# Designing a minibinder for a heptose adenylyltransferase

The target is D-glycero-beta-D-manno-heptose 1-phosphate adenylyltransferase from Candidatus Woesearchaeota archaeon.

Target sequence: MTNEKIKTISELKDISEELRNQNKIVITTNGVFDILHIGHIRYLQEAKKLGDVLIVAVNSDFSTKRIKGPKRPLNNEKDRVEALAALECVDYVAIFNEENPIKILEEIKPGIHAKGGDYNINQIIEKDAVEKNNGKIVLIPKVEGYSTSDLINKIIKAYANRDS

Starting 85-residue minibinder: EIFGFSSAEDQEALREFLRRYVENVAGGLNLDRFLAQIDPDRGRLVVFMASEGNPDNPVVPVIFTKEYLRQQVRKVREERRRRGE

Backbone model:
């Protein structure tokens, strides 16, 4: 089941084109998804409700280190995509190596690209890539306090006090 | 009520959060024009942000979930409590 959801970019190009021919709405979202938490899950469930098929584009270990620094990711890309593939709301998962999702979105050509967080519209660099293929951007801000950094800080606070 | 914001303090905090969000993302928009379509089955608020010069043609829809709004309202009320001392 989970292996059937993990696809290459080339496979997703073909899958999404077939879905468009069937008038299905392909939704994409992207991110590192290092340590899954309920904030991620609720966000992905909301994104899935926007259409028929949810594709999650996941930063590779290489691209994660470039945007998050050398200490990240905590979970390697294989584990991260398998965790996402286990979610009922996620239909397909793929890895991308670039620091942004523009290239993979140009291949998939989603009807909807969902973004989490408090993005200023001008910070959504993939907007033009989505819109040139008749897609649209939808913002779904995620509940704060569940980021990987917040979880790390919570763990440090809980256990470092016992050591000191 | 749909988002659980029945008290005057909660509603004022919600308006303040929305004002800050609009100013951060789009700037200069009339907040009263963004009292938006509510989806009762999902408990969410949809806000359409108008582009500058065309308030009837929003640039990007934003879907605020109930949980997110409750968190943000709580944050605004805590700020007010600390500063209103």
């Amino acid at each position: 089941m989970t292996n059937e959801k993990i696809k290459t970019i080339s496979e997703l190009k073909d899958i999404s084109e077939e879905l468009r021919n069937q008038n299905k709405i392909v939704i994409t979202t992207n991110g590192v998804f290092d340590i899954l938490h309920i904030g991620h899950i609720r966000y992905l469930q909301e994104a899935k409700k926007l259409g028929d098929v949810l594709i999650v584009a996941v930063n590779s270990d290489f691209s994660t280190k470039r945007i998050k620094g050398p200490k990240r990711p905590l979970n390697n890309e294989k584990d991260r995509v398998e965790a996402l593939a286990a979610l009922e709301c996620v239909d397909y998962v793929a890895i991308f190596n670039e620091e942004n999702p523009i290239k993979i979105l140009e291949e998939i050509k989603p009807g909807i690209h969902a973004k989490g967080g408090d993005y200023n519209i001008n910070q959504i660099i993939e907007k033009d890539a989505v819109e040139k293929n008749n897609g649209k951007i939808v913002l779904i801000p995620k509940v704060e306090g569940y980021s990987t950094s917040d979880l790390i800080n919570k763990i440090i606070k809980a256990y470092a006090n016992r050591d000191s | 009520e749909i988002f659980g914001f029945s008290s005057a303090e909660d509603q004022e905090a919600l308006r303040e959060f929305l004002r800050r969000y609009v100013e951060n993302v789009a700037g200069g928009l009339n907040l009263d024009r963004f009292l938006a379509q509510i989806d009762p089955d999902r408990g969410r608020l949809v806000v359409f942000m108008a582009s500058e010069g065309n308030p009837d043609n929003p640039v990007v829809p934003v879907i605020f979930t109930k949980e997110y709004l409750r968190q943000q309202v709580r944050k605004v009320r805590e700020e007010r409590r600390r500063r209103g001392e």

All structures and binding effects here are computed estimates that only experiments could confirm.

## The third strand and its neighbours

Does V60K/E67V/Q72Y weaken predicted binding? Yes, greatly, so the starting sequence remains our working design. Binder Val60 originally rests against target Ile121, Ile137 and Leu139, while binder Glu67 meets target Val143 and Gln72 grazes target Glu144. The mutant cannot be placed reliably. Lysine's charge probably suits that hydrophobic patch poorly, though any of the edits could contribute.

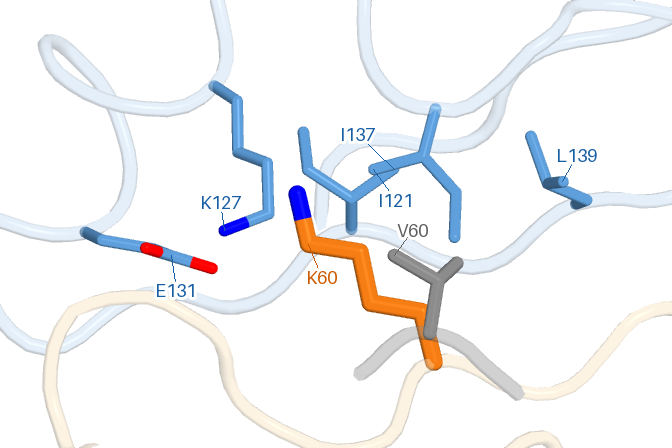
V60K overlaid on the earlier pose, with the old side chain gray, the new one orange, and target residues including Ile121, Ile137 and Leu139 blue. Each close-up shows one of several predicted models, with close polar atoms joined by dashes; the text goes by what most predictions agree on, which may be fewer bonds.

Does M49F/I63L/F64Y improve on the working design? No, predicted binding declines sharply, leaving the pose uncertain. Binder Ile63 ordinarily touches target Leu50 and Val138 and pairs its backbone with Leu139. Binder Phe64 meets target Pro141, while binder Met49 has no lasting contact. Leucine's lower strand preference or tyrosine's added hydroxyl may disturb the fit.

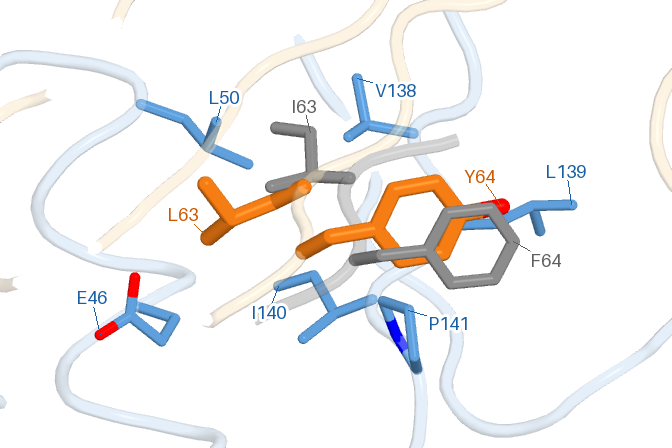
I63L/F64Y near target Leu50, Val138, Leu139 and Pro141.

Is binding preserved with P61F? Yes, essentially, in the prediction, and the working design keeps proline. Binder Phe61 retains the contact with target Val138 and the backbone hydrogen bond to Leu139, adding contact with Lys136 and a backbone bond to Ile137. Extra contacts evidently need not bring an advantage.

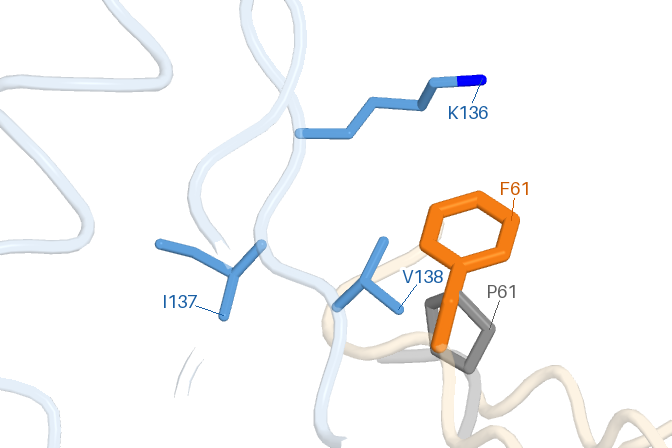
P61F beside target Lys136, Ile137 and Val138.

A colleague suspects that R42M/R44S/F64L/Q71Y binds more poorly; do the predictions agree? They do, by a wide margin, and no dependable complex emerges. The edits remove binder Arg42's possible repulsion with target Lys49, but also binder Arg44's salt bridge to target Glu46. They further replace the binder's Phe64 at target Pro141 and its Gln71 at target Val143 and Glu144, so the cause stays unresolved.

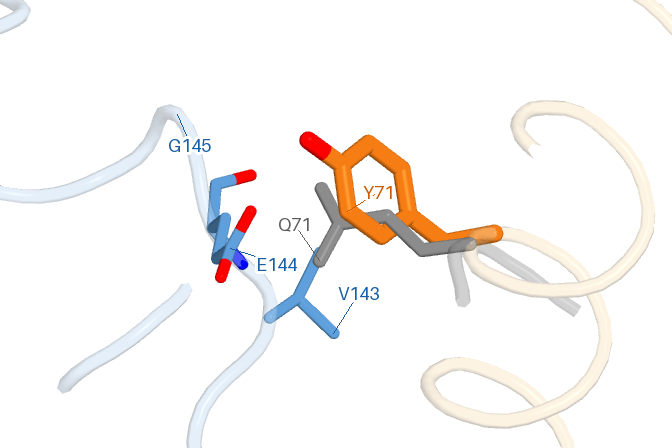
Q71Y near target Val143, Glu144 and Gly145.

What verdict would you give E67D? Neutral: computed binding is flat, and glutamate stays. The shorter acid trades contact with target Val143 for a salt bridge to the target's own Arg42, perhaps an even exchange.

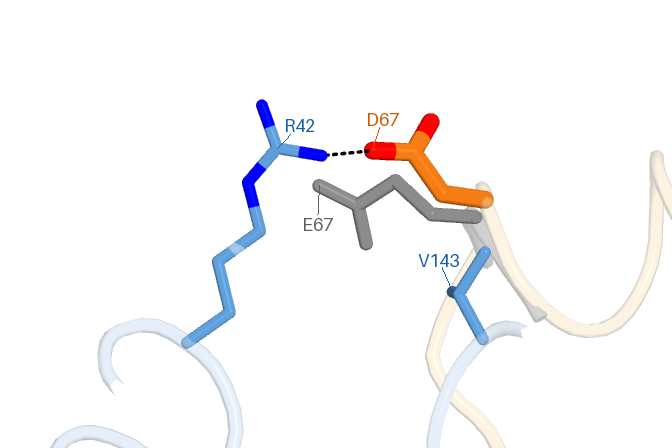
E67D with target Arg42 and Val143.

Does V60E/I63A/E67G/Y68W make a weaker binder? Yes, a far weaker one is predicted, without a trustworthy pose. Charge replaces binder Val60 at the hydrophobic patch, alanine shortens binder Ile63, and glycine may loosen the second helix. Tryptophan replaces binder Tyr68, which hydrogen-bonds to target Asp118 and lies along Pro141, Lys142 and Val143. Any of these could matter.

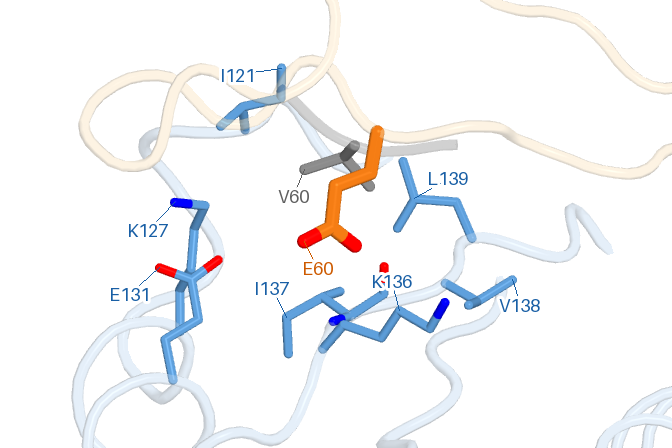
V60E overlaid on the earlier pose, near target Ile121, Ile137 and Leu139.

Compared with the working design, does P61I bind better? Yes, predicted binding improves, and this mutant becomes the working design. Like proline, binder Ile61 touches target Val138 and bonds to the Leu139 backbone, so contacts do not explain the gain. Beta-branched isoleucine may support the strand better than either proline or phenylalanine.

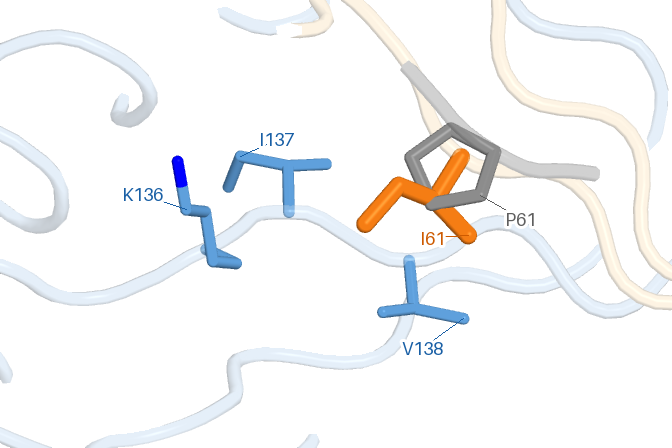
P61I beside target Lys136, Ile137 and Val138.

## The helices flanking the strand

Is binding preserved in V25Q/R44H/F64W/Q71N? No, it is predicted to fall steeply, and the binder's placement becomes unclear. In the working design, Val25 touches target Leu139 and bonds to the Ile121 backbone, a setting that may disfavour polar glutamine. The other edits may also cost the salt bridge to target Glu46, crowd Pro141 or fall short of the Glu144 backbone.

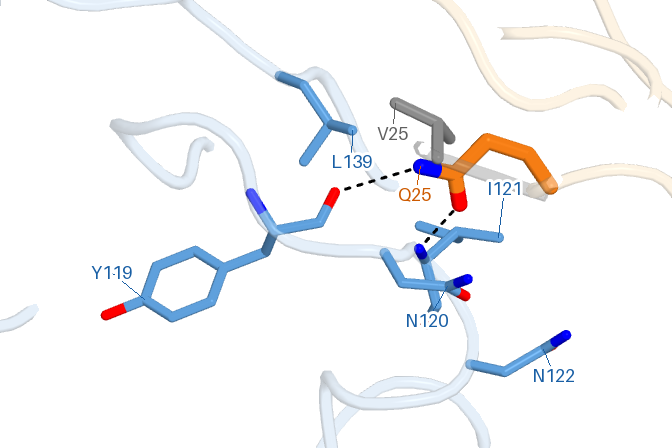
V25Q near target Asn120, Ile121 and Leu139.

Is it true that V25L/G43A/M49E binds more poorly than the working design? No, its modelled binding is stronger, and all three edits carry forward. Binder Leu25 keeps the backbone bond to target Ile121 and now leans on Asn120 and Ile121 instead of Leu139. Binder Phe34 gains contact with target Ile121, and binder Val60 with target Ile137, although binder Arg44 loses its salt bridge. Better nonpolar packing may explain the gain, but binder Ala43 and Glu49, without lasting target contacts, could help indirectly.

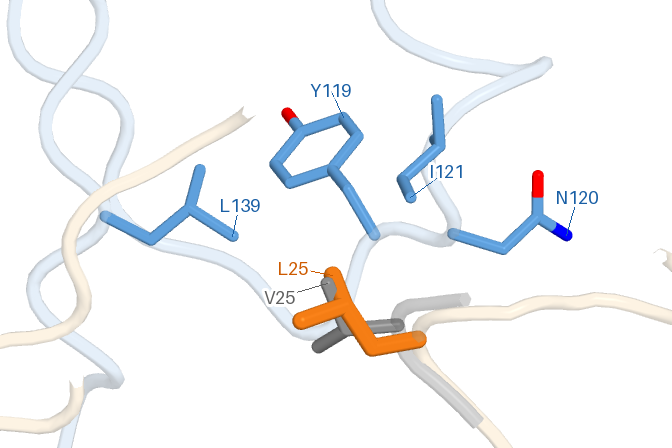
V25L with target Tyr119, Asn120, Ile121 and Leu139.

How would you judge L25I/I61V/E67D? Unfavourable: predicted binding goes down, and the edits are dropped. Binder Ile25 and Val61 keep their backbone bonds, but Ile25 loses target Asn120. Binder Asp67 loses target Val143 and retains a bridge to target Arg42 that Glu67 by now makes too. The earlier even exchange may thus have become a loss, though its share cannot be separated.

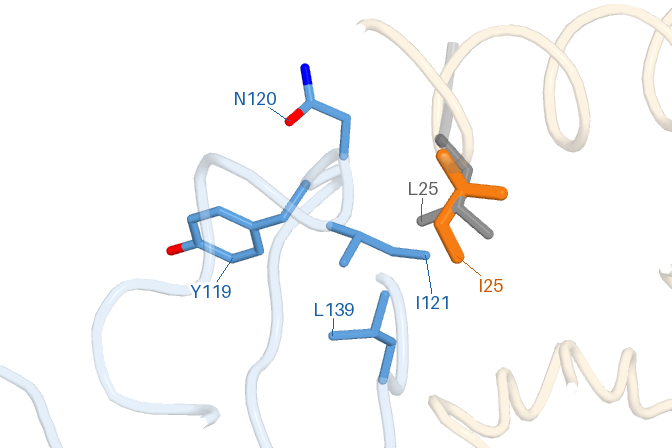
L25I with target Tyr119, Asn120, Ile121 and Leu139.

Does I61Y/F64W/E67W/Q72N weaken binding? Yes, severely, according to the prediction, which settles on no reliable arrangement. Large rings replace the binder's strand-pairing Ile61, its Phe64 at target Pro141 and its Glu67 at target Arg42, while its peripheral Gln72 shortens. Crowding and the lost charge are plausible causes.

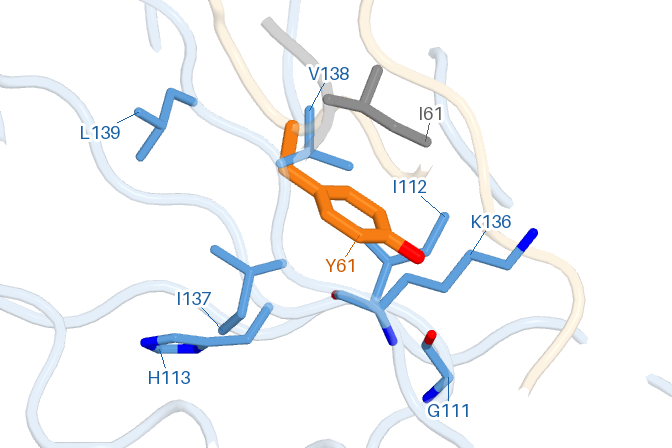
I61Y overlaid on the earlier pose, near target Lys136, Ile137, Val138 and Leu139.

Would you expect A26D/V60A/E67K/Q72H to improve binding? The prediction is a steep decline, with no convincing pose. Binder Ala26 and Gln72 only brush the target, so the other edits seem likelier causes. Alanine offers target Ile137 and Leu139 less surface than valine, and lysine brings a like charge toward target Arg42.

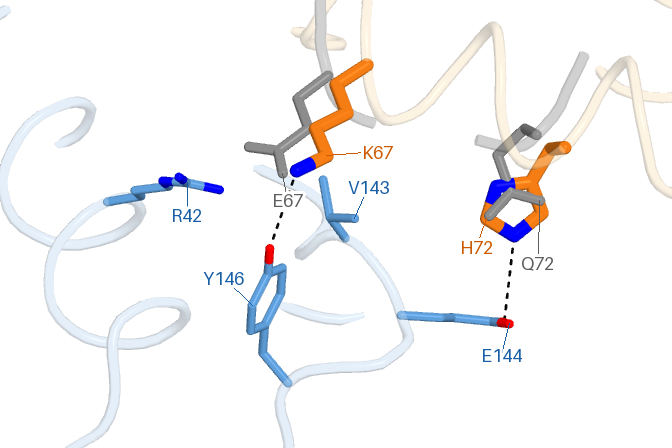
E67K/Q72H near target Arg42, Val143 and Glu144.

Does L25A/E67L/Q71Y preserve binding? No, computed binding is greatly reduced and the complex is uncertain. Alanine trims the side chain lying against target Asn120 and Ile121, leucine cannot form a salt bridge with target Arg42, and tyrosine replaces the glutamine bonded to target Glu144's backbone. These costs may add up.

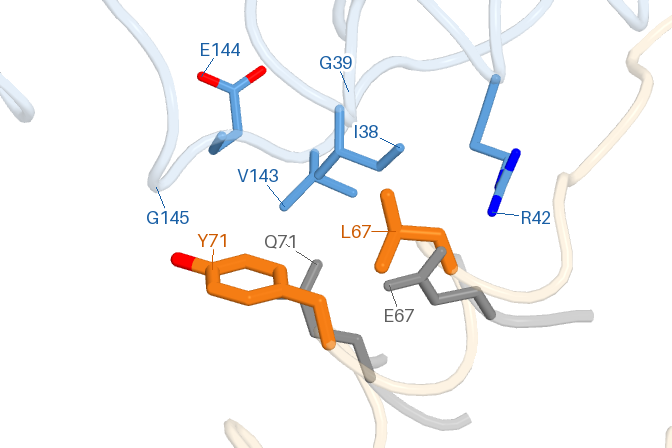
E67L/Q71Y near target Arg42, Val143 and Glu144.

## The loop after the first helix, and the strands

Suppose a colleague expects F3Y/L29R/L31F/V46D to bind more poorly; would you agree? It is predicted to bind more strongly, and becomes the working design. Binder Arg29 keeps leucine's contact with target Ile121 but loses Asn122, and binder Phe31 just reaches Ile121. Binder Tyr3 and Asp46 make no persistent target contact. Meanwhile, the binder loses Phe34's contact with target Ile121, Val60's with target Ile137, and Tyr68's hydrogen bond to target Asp118. The contacts do not explain this gain.

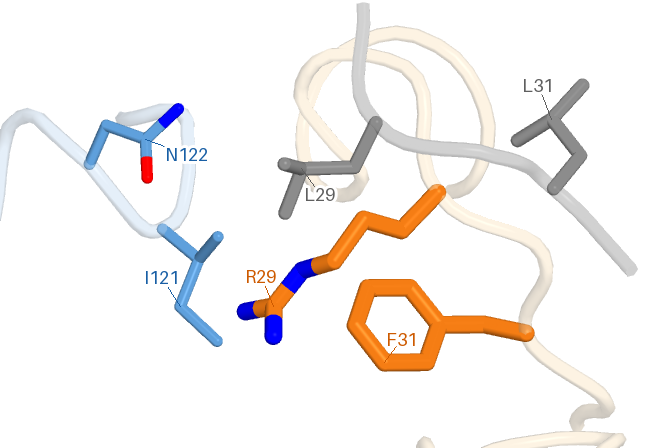
L29R/L31F beside target Ile121 and Asn122.

What is your verdict on R42P/V59T/I63M/Y68E? Strongly unfavourable: predicted binding drops, leaving no credible pose. Binder Arg42 and Val59 only skim the target, though proline could distort a strand. Methionine replaces the binder's branched Ile63 at target Leu50, and glutamate removes the ring covering target Pro141, Lys142 and Val143, which probably costs packing.

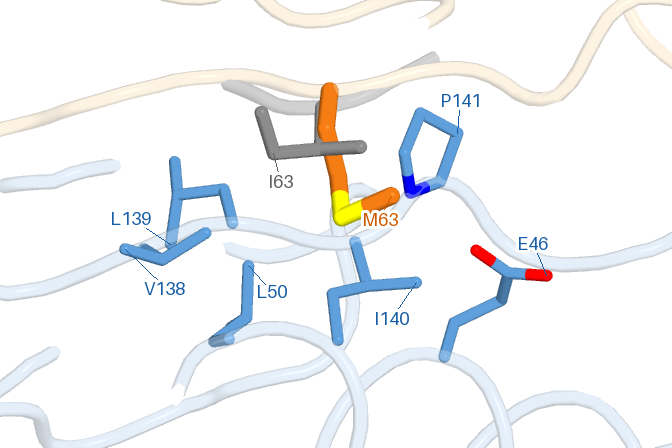
I63M near target Leu50, Val138 and Leu139.

## The whole interface

The best design carries F3Y/V25L/L29R/L31F/G43A/V46D/M49E/P61I. It is predicted to bind far better than the start, with a confidently modelled interface.

Final sequence: EIYGFSSAEDQEALREFLRRYVENLAGGRNFDRFLAQIDPDRARLDVFEASEGNPDNPVVIVIFTKEYLRQQVRKVREERRRRGE

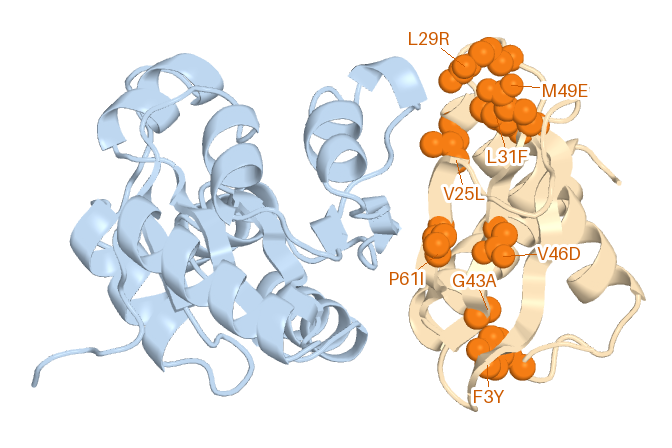
The final complex, with the target pale blue, the binder pale orange and side chains that differ from the start as orange spheres.

The predictions favour a hydrophobic binder strand, Val60 through Phe64, that pairs with target Leu139 and covers Leu50, Val138 and Pro141. Isoleucine at binder position 61 is the only edit shown to help by itself. Around target Asn120 and Ile121, binder Leu25 and Arg29 belong to improved mutants, though neither is tested alone.

The favoured designs also keep aromatic Tyr21 and Tyr68 against target Pro141, Thr65 at target Glu46, and an acid at binder position 67 near target Arg42 and Val143. Target Glu144 takes a hydrogen bond from binder Gln71 and a salt bridge from binder Lys75.

On the binder, the predictions caution against charge or a smaller side chain at 60, a polar or tiny residue at 25, losing the acid at 67, and replacing Ile63, Phe64, Tyr68 or Gln71. Each caution is an inference from mutants with several edits.